# Mutating a minibinder against a Devosia response regulator

The target is a response regulator from an unclassified Devosia, possibly just one domain of the protein.

Target sequence: MMIPENCGVLVVEDEPLVALMIEDMLRDMGGAQIHVAHDQDSARASLEQHAPRLAVMDFNLGQNDSMSLVDACRGRGIAVIIASGYSADDLPLEVRTLPLLPKPFSFEQMSDAIAAALFGSGSA

Starting binder, 64 residues: MKKSKEELLEEVEEYLKIFTGYPFPPASEFKSDEDYEAYFEKFAEENPDVRYLLRVYRKILKMQ

Predicted complex (target, then binder):
Amino acid sequence: MMIPENCGVLVVEDEPLVALMIEDMLRDMGGAQIHVAHDQDSARASLEQHAPRLAVMDFNLGQNDSMSLVDACRGRGIAVIIASGYSADDLPLEVRTLPLLPKPFSFEQMSDAIAAALFGSGSA
Amino acid sequence: MKKSKEELLEEVEEYLKIFTGYPFPPASEFKSDEDYEAYFEKFAEENPDVRYLLRVYRKILKMQ
């Protein structure tokens, strides 16, 4: 059980199928508090309402607007995974150091990204 | 932004084909719901990396 029961997860994804896929993977890994946002505004509302510890977000939500959401998550101490159909070279440098989840992705790829996000940068 | 049940099923079938190399058969190719469920279970056992896709497909099948 990789995701602690009390670890809230925010999923930011405008494609309904991809959101369903991510949610299912997270629940299979032990995620019990999963909130799905389909656009930037509802994602920001979810940050205030649910205080997640982990965010899995699609970087295609209005390009540069995704950067402000990443910054908001990081300012709140939220671990961030970037899901993208673009190559890493097409992403801003600021997000290339975050766990990256290329679309389409497998369960193993998501598991690795979560481990990196929750434990890999935490040489606490 | 709103996709039909049929569109969502087709998208998952395409993902399953991409990841496994096989087309995923529709329920109409089976004699019964039990045979289709058995196929799902066997497919999931043989393709653990796409079990999430199969669970999602099943959820979509149950949508109105």

Every structure and binding outcome here comes from a computed prediction of the interface, and none has been measured.

## Round 1: Arg55 to Ala

Arg55, on the binder's third helix, rests against the target's Asp24 and forms salt bridges with both Asp24 and Asp28. The mutation to Ala is predicted to reduce affinity.

The variant cannot be placed on the target with confidence, so there are no new contacts to inspect. Alanine has neither the charge nor the reach of arginine, and losing the salt bridges is the likely cost. The starting sequence remains the working design.

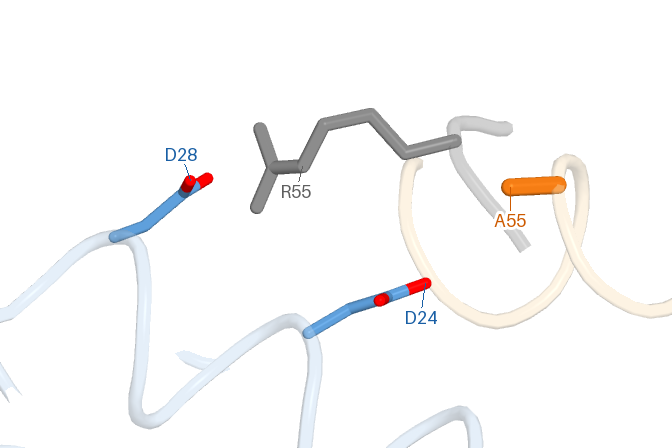
Binder Arg55 to Ala beside target Asp24 and Asp28, with the old side chain in gray, the new one in orange and target residues in blue. Each close-up shows one of several predicted models, with close polar atoms joined by dashes; only those that persist from model to model count as bonds in the text.

## Round 2: Tyr52 to Trp and Arg55 to Glu

Tyr52, also on the third helix, touches target Met21, Met25 and Ser106 and hydrogen bonds to the backbone of Phe105. Binder Arg55 pairs with the target's two aspartates. With Trp and Glu in their places, the prediction is a worse binder.

No reliable pose emerges, and neither mutation is kept. Glutamate would probably repel the aspartates, and tryptophan may be too bulky, but their effects cannot be separated.

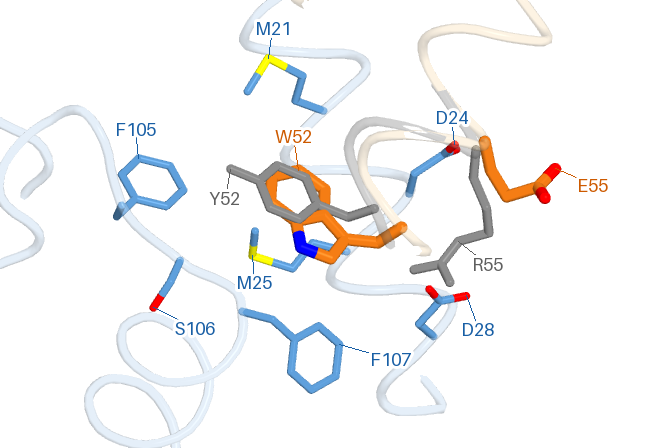
Binder Tyr52 to Trp and Arg55 to Glu, with target residues including Met21, Asp24, Met25 and Asp28.

## Round 3: Phe19 to Val

Phe19, on the binder's first helix, lies against Pro104 and Phe105 in a target loop. Modeling suggests that valine here loosens binding relative to the working design.

The variant's placement is uncertain. A short, branched side chain probably cannot cover the nonpolar surface that a phenyl ring does, and valine is also less comfortable in a helix. Phe19 stays.

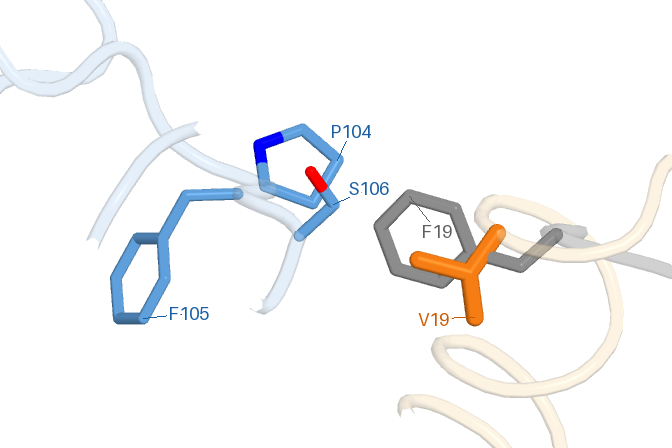
Binder Phe19 to Val, with target Pro104, Phe105 and Ser106.

## Round 4: Tyr15 to Phe and Asp49 to Glu

Tyr15, on the first helix, contacts target Leu17, Met21 and Pro104. Binder Asp49, on the third helix, sits near another negative charge, target Glu108. The variant with Phe15 and Glu49 is expected to bind less tightly than the working design.

One mutation removes a hydroxyl, and the other lengthens an acidic side chain without relieving its charge. With no dependable pose, it is unclear which matters, and both are dropped.

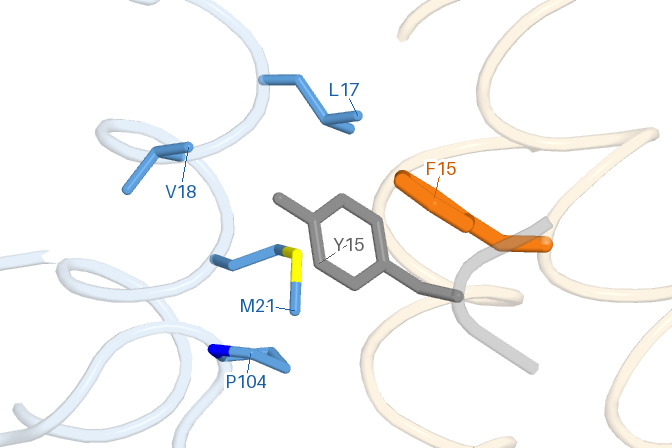
Binder Tyr15 to Phe, with target Leu17, Val18, Met21 and Pro104.

## Round 5: Arg55 to Trp

Binder Arg55, the partner of target Asp24 and Asp28, now becomes a large aromatic residue. The mutation is computed to be affinity-reducing.

The complex is again uncertain, and Arg55 stays. Small, acidic and bulky replacements have all appeared in poorer variants, which suggests that this acidic patch prefers a positive charge.

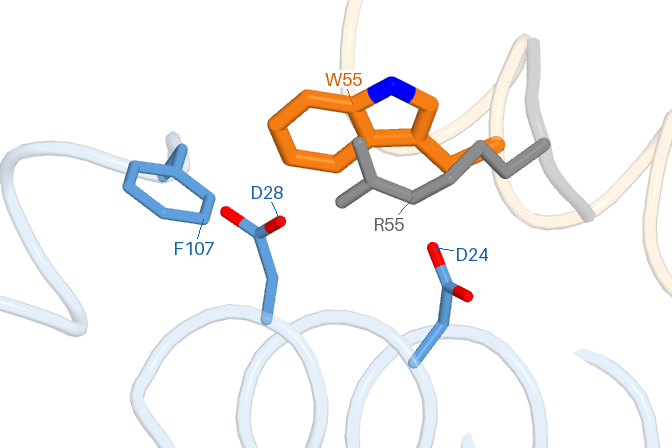
Binder Arg55 to Trp, with target Asp24, Asp28 and Phe107.

## Round 6: Phe19 to Tyr

This mutation adds a hydroxyl to the binder ring that meets target Pro104 and Phe105. For Phe19 to Tyr, the prediction is essentially no change in binding.

The pose is too doubtful to show where the hydroxyl goes. Tyrosine keeps the six-membered ring that valine lacks, which may be why it is tolerated. The working design retains Phe19.

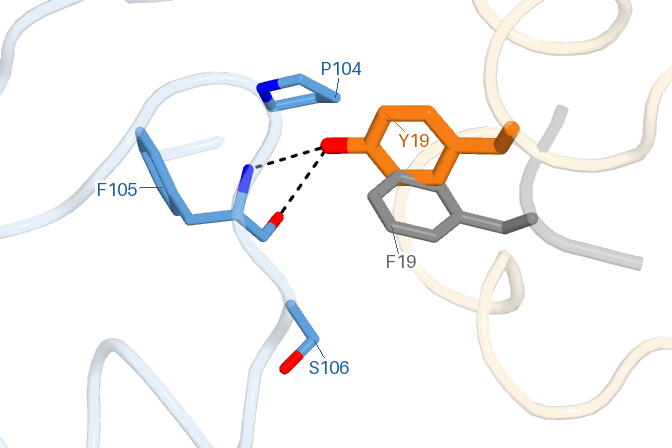
Binder Phe19 to Tyr, with target Pro104, Phe105 and Ser106.

## Round 7: Pro48 to Arg

Pro48 sits early in the binder's third helix and has no consistent contact with the target. The modeled complex suggests that arginine here tightens binding greatly.

Arg48 lies against target Phe107. Arginine suits an aromatic neighbor, offering a long nonpolar stem and a flat, positive tip that a ring can attract.

Contacts shift elsewhere too. Binder Leu8 gains target Pro16, and binder Asp49 gains target Ser106. Binder Phe19 moves from target Pro104 and Phe105 to Met21, while binder Glu11 leaves target Leu17. The benefit may therefore reflect a reseating of the whole binder. Arg48 joins the working design.

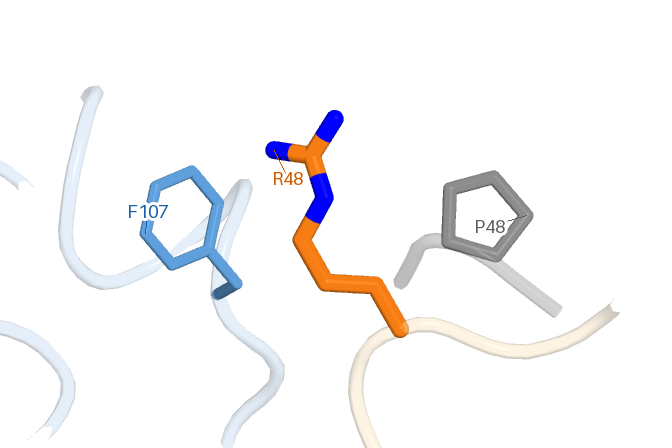
Binder Pro48 to Arg, with target Phe107.

## Round 8: Phe19 to Leu and Glu45 to Lys

Binder Phe19 now rests on target Met21, while Glu45, on the binder's second helix, makes no lasting target contact. The variant with Leu19 and Lys45 is expected to bind far less tightly than the working design.

It has no trustworthy pose and is set aside. Leucine may be a poor substitute for a ring against methionine, though the charge reversal at position 45 could also contribute.

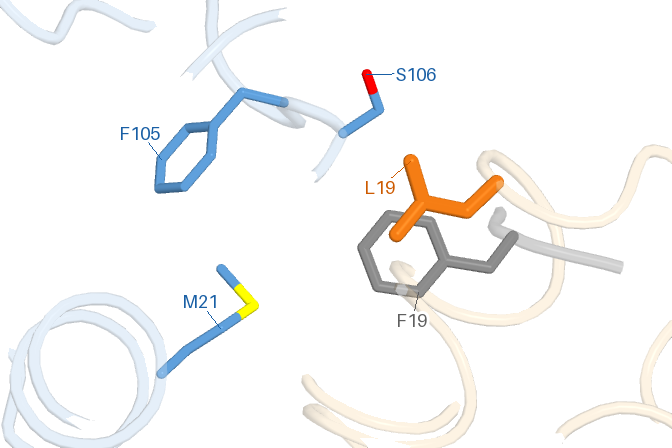
Binder Phe19 to Leu, with target Met21, Phe105 and Ser106.

## Round 9: Ile18 to Leu and Arg48 to His

Ile18, on the first helix, touches target Pro104, and binder Arg48 touches target Phe107. Replacing them with Leu and His is predicted to reduce affinity sharply.

The binder's position becomes uncertain. Histidine is shorter than arginine and mostly neutral, so it may engage target Phe107 poorly, but the altered branching at position 18 cannot be excluded as a cause. Neither mutation is kept.

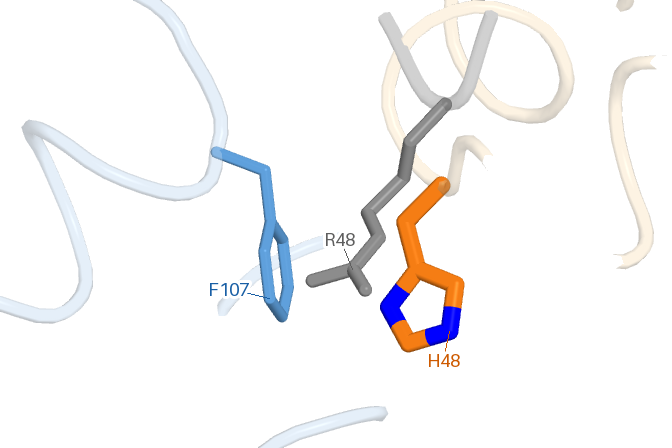
Binder Arg48 to His, with target Phe107.

## Round 10: Leu53 to Met

Leu53, on the third helix, only grazes target Leu17 and Met21. With the longer, more flexible methionine, the prediction is a far worse binder.

Met53 actually makes fuller contact with both target residues, so the contacts do not explain the loss. The working design is unchanged.

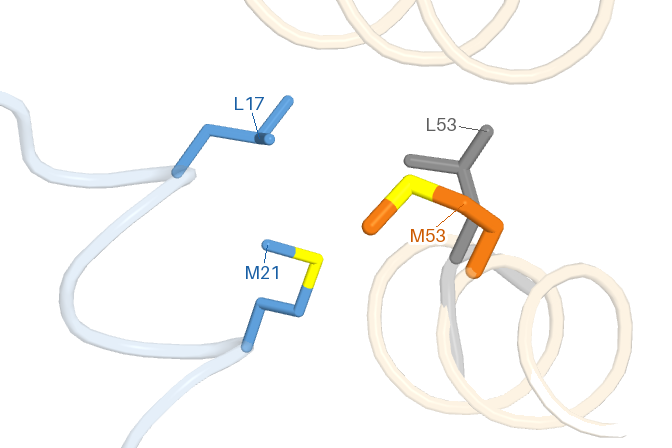
Binder Leu53 to Met, with target Leu17 and Met21.

## Round 11: Tyr52 to Val and Leu53 to Met

In the working design, Tyr52 lies against target Asp24, Met25, Asp28 and Phe107, with a hydrogen bond to Asp28. Its neighbor Leu53 skims target Leu17 and Met21. The modeled complex suggests that Val52 and Met53 together tighten binding.

Val52 keeps contact with target Asp24 and Met25, and Met53 settles on target Leu17 and Met21. Binder Arg55 regains its packing and salt bridge with target Asp24, and binder Ile60 meets target Leu20. Meanwhile, binder Lys59 loses its bridge to Asp24, and binder Tyr15 leaves target Pro104.

Met53 alone fares badly, so Val52 makes the difference when methionine is present, perhaps because a smaller side chain lets the helix sit differently. Valine alone is untested. Both mutations are carried forward.

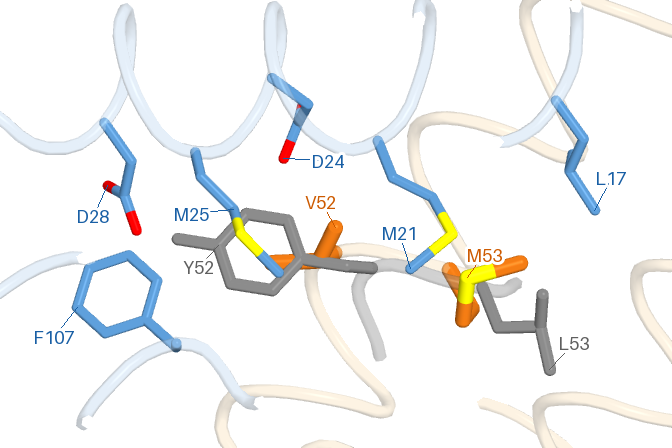
Binder Tyr52 to Val and Leu53 to Met, with target Leu17, Met21, Asp24, Met25, Asp28 and Phe107.

## Round 12: Met1 to Ser

Met1, in the loop at the binder's N-terminus, has no stable contact with the target. The Ser1 variant is expected to bind far more tightly than the working design.

Ser1 only brushes target Pro16, too little to explain so large a gain. A small polar residue may suit an exposed chain end, but that is speculation. Ser1 enters the working design.

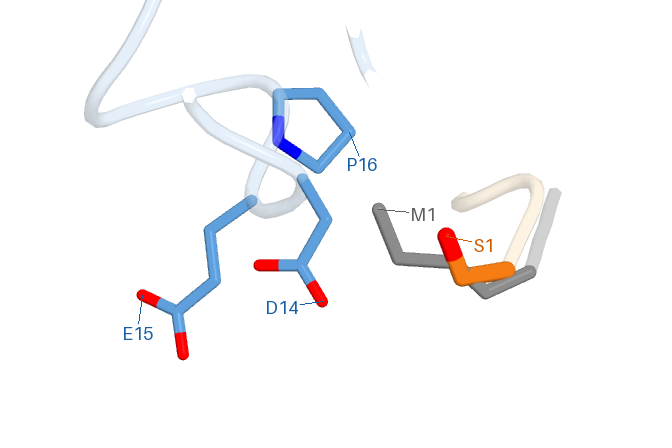
Binder Met1 to Ser, with target Asp14, Glu15 and Pro16.

## Round 13: Ile60 to Phe

Ile60, late in the third helix, now makes only glancing contact with target Leu17 and Leu20. The mutation to Phe is computed to be strongly affinity-reducing.

Phe60 and binder Val56 both gain contact with target Leu17, binder Phe19 reaches target Phe105, and binder Lys59 pairs with target Asp24 again. These added contacts do not account for the drop, and Ile60 stays.

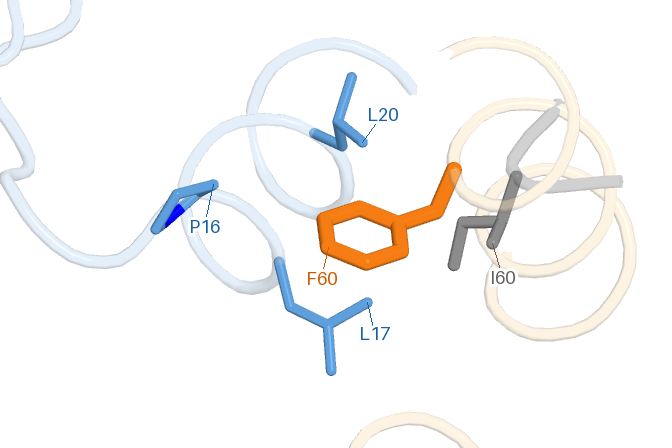
Binder Ile60 to Phe, with target Pro16, Leu17 and Leu20.

## Round 14: Asp49 to Gln and Met63 to Glu

Binder Asp49 sits against target Ser106 and hydrogen bonds to the backbone of Phe107. Met63, in the binder's tail, lightly touches target Leu20. With Gln49 and Glu63, the prediction is a much worse binder.

Gln49 keeps both interactions and adds packing against target Phe107, binder Tyr15 regains target Pro104, and Glu63 finds no regular partner. This offers no clear cause. Aspartate may be the better partner for that backbone, or a charge may be unwelcome near target Leu20. Both mutations are discarded.

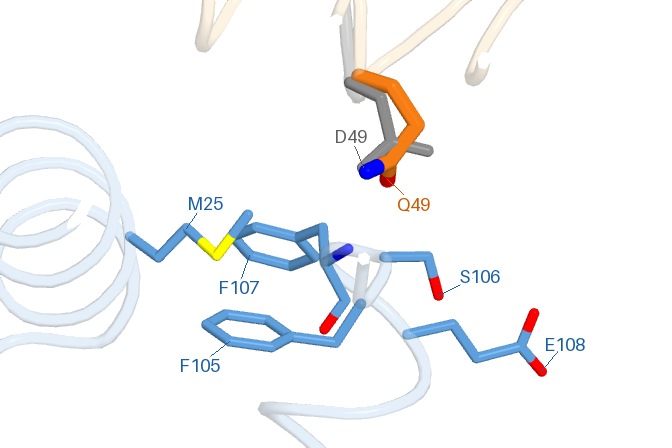
Binder Asp49 to Gln, with target Met25, Phe105, Ser106, Phe107 and Glu108.

## Round 15: Phe19 to His

Binder Phe19, which rests on target Met21, is exchanged for a smaller, more polar ring. The modeled complex suggests that this greatly loosens binding.

His19 holds no steady contact, and binder Tyr15 also loses target Leu17 and Met21. Together with the Val, Tyr and Leu variants, this points to a need for a large, mostly nonpolar ring that may help seat the first helix. Phe19 is retained.

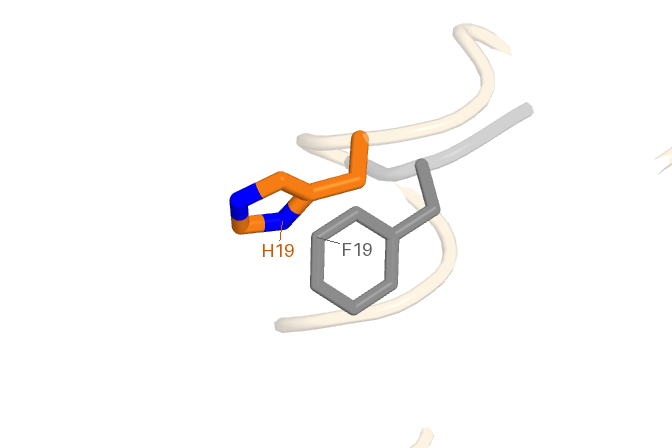
Binder Phe19 to His, with the old binder laid onto the new pose and no target residue close enough to draw.

## Round 16: Val56 to Trp and Met63 to Trp

Val56, on the third helix, nestles against target Leu20 and Met21, while binder Met63 just reaches Leu20. The double tryptophan variant is expected to bind far less tightly than the working design.

No convincing pose is found. Tryptophan probably overfills the space at position 56, although the tail mutation may share the blame. Neither is kept.

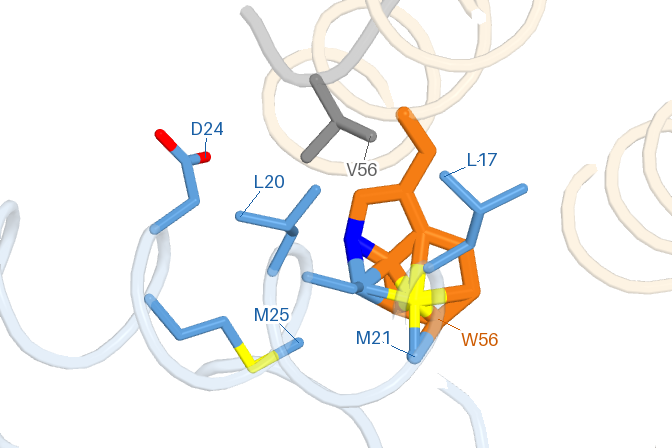
Binder Val56 to Trp, with target Leu17, Leu20, Met21, Asp24 and Met25.

## Round 17: Val56 to Ile

Isoleucine adds a single carbon to binder Val56, where it meets target Leu20 and Met21. The predicted effect is reduced affinity.

Ile56 touches the same two residues, so the extra bulk brings no new partner. The site may already be snug with valine, which stays.

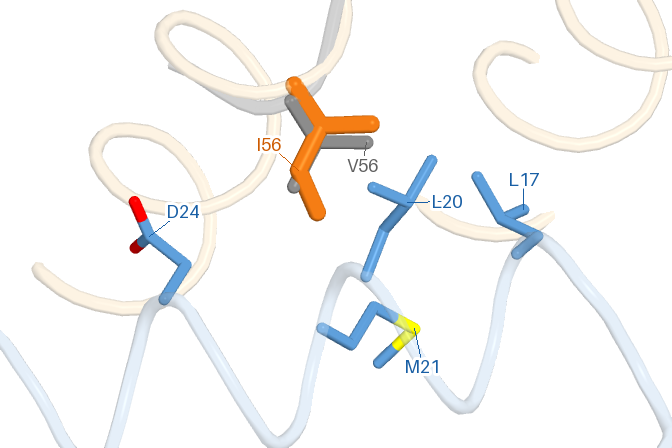
Binder Val56 to Ile, with target Leu17, Leu20, Met21 and Asp24.

## The final design

The best design is the one from round 12, carrying Met1 to Ser, Pro48 to Arg, Tyr52 to Val and Leu53 to Met. It is predicted to bind far better than the starting design, and its interface is modeled with confidence.

Final sequence: SKKSKEELLEEVEEYLKIFTGYPFPPASEFKSDEDYEAYFEKFAEENRDVRVMLRVYRKILKMQ

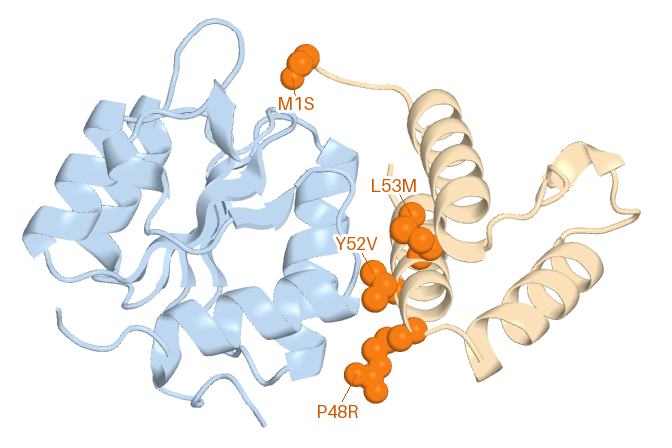
The final complex, with the target in pale blue, the binder in pale orange and side chains that differ from the start as orange spheres.

## What this target wants from a binder

The predictions favor nonpolar cover for target Leu17, Leu20, Met21 and Met25. On the binder's first helix, Leu8, Glu11 and Tyr15 meet target Leu17, the rings of Tyr15 and Phe19 meet target Met21, and Ile18 reaches target Pro104. Position 19 does best with a phenylalanine-sized ring. The third helix contributes compact valines at 52 and 56, plus Met53, which is favored alongside Val52 but not Tyr52.

Around that patch, the predictions favor binder Arg55 against target Asp24 and Asp28, binder Arg48 against target Phe107, and binder Asp49 bonded to that residue's backbone. They also prefer serine to methionine at position 1, for unclear reasons.

They argue against removing the positive charge at 55, shrinking the ring at 19, or adding bulk at 56 or 60, even where a larger side chain makes more contacts.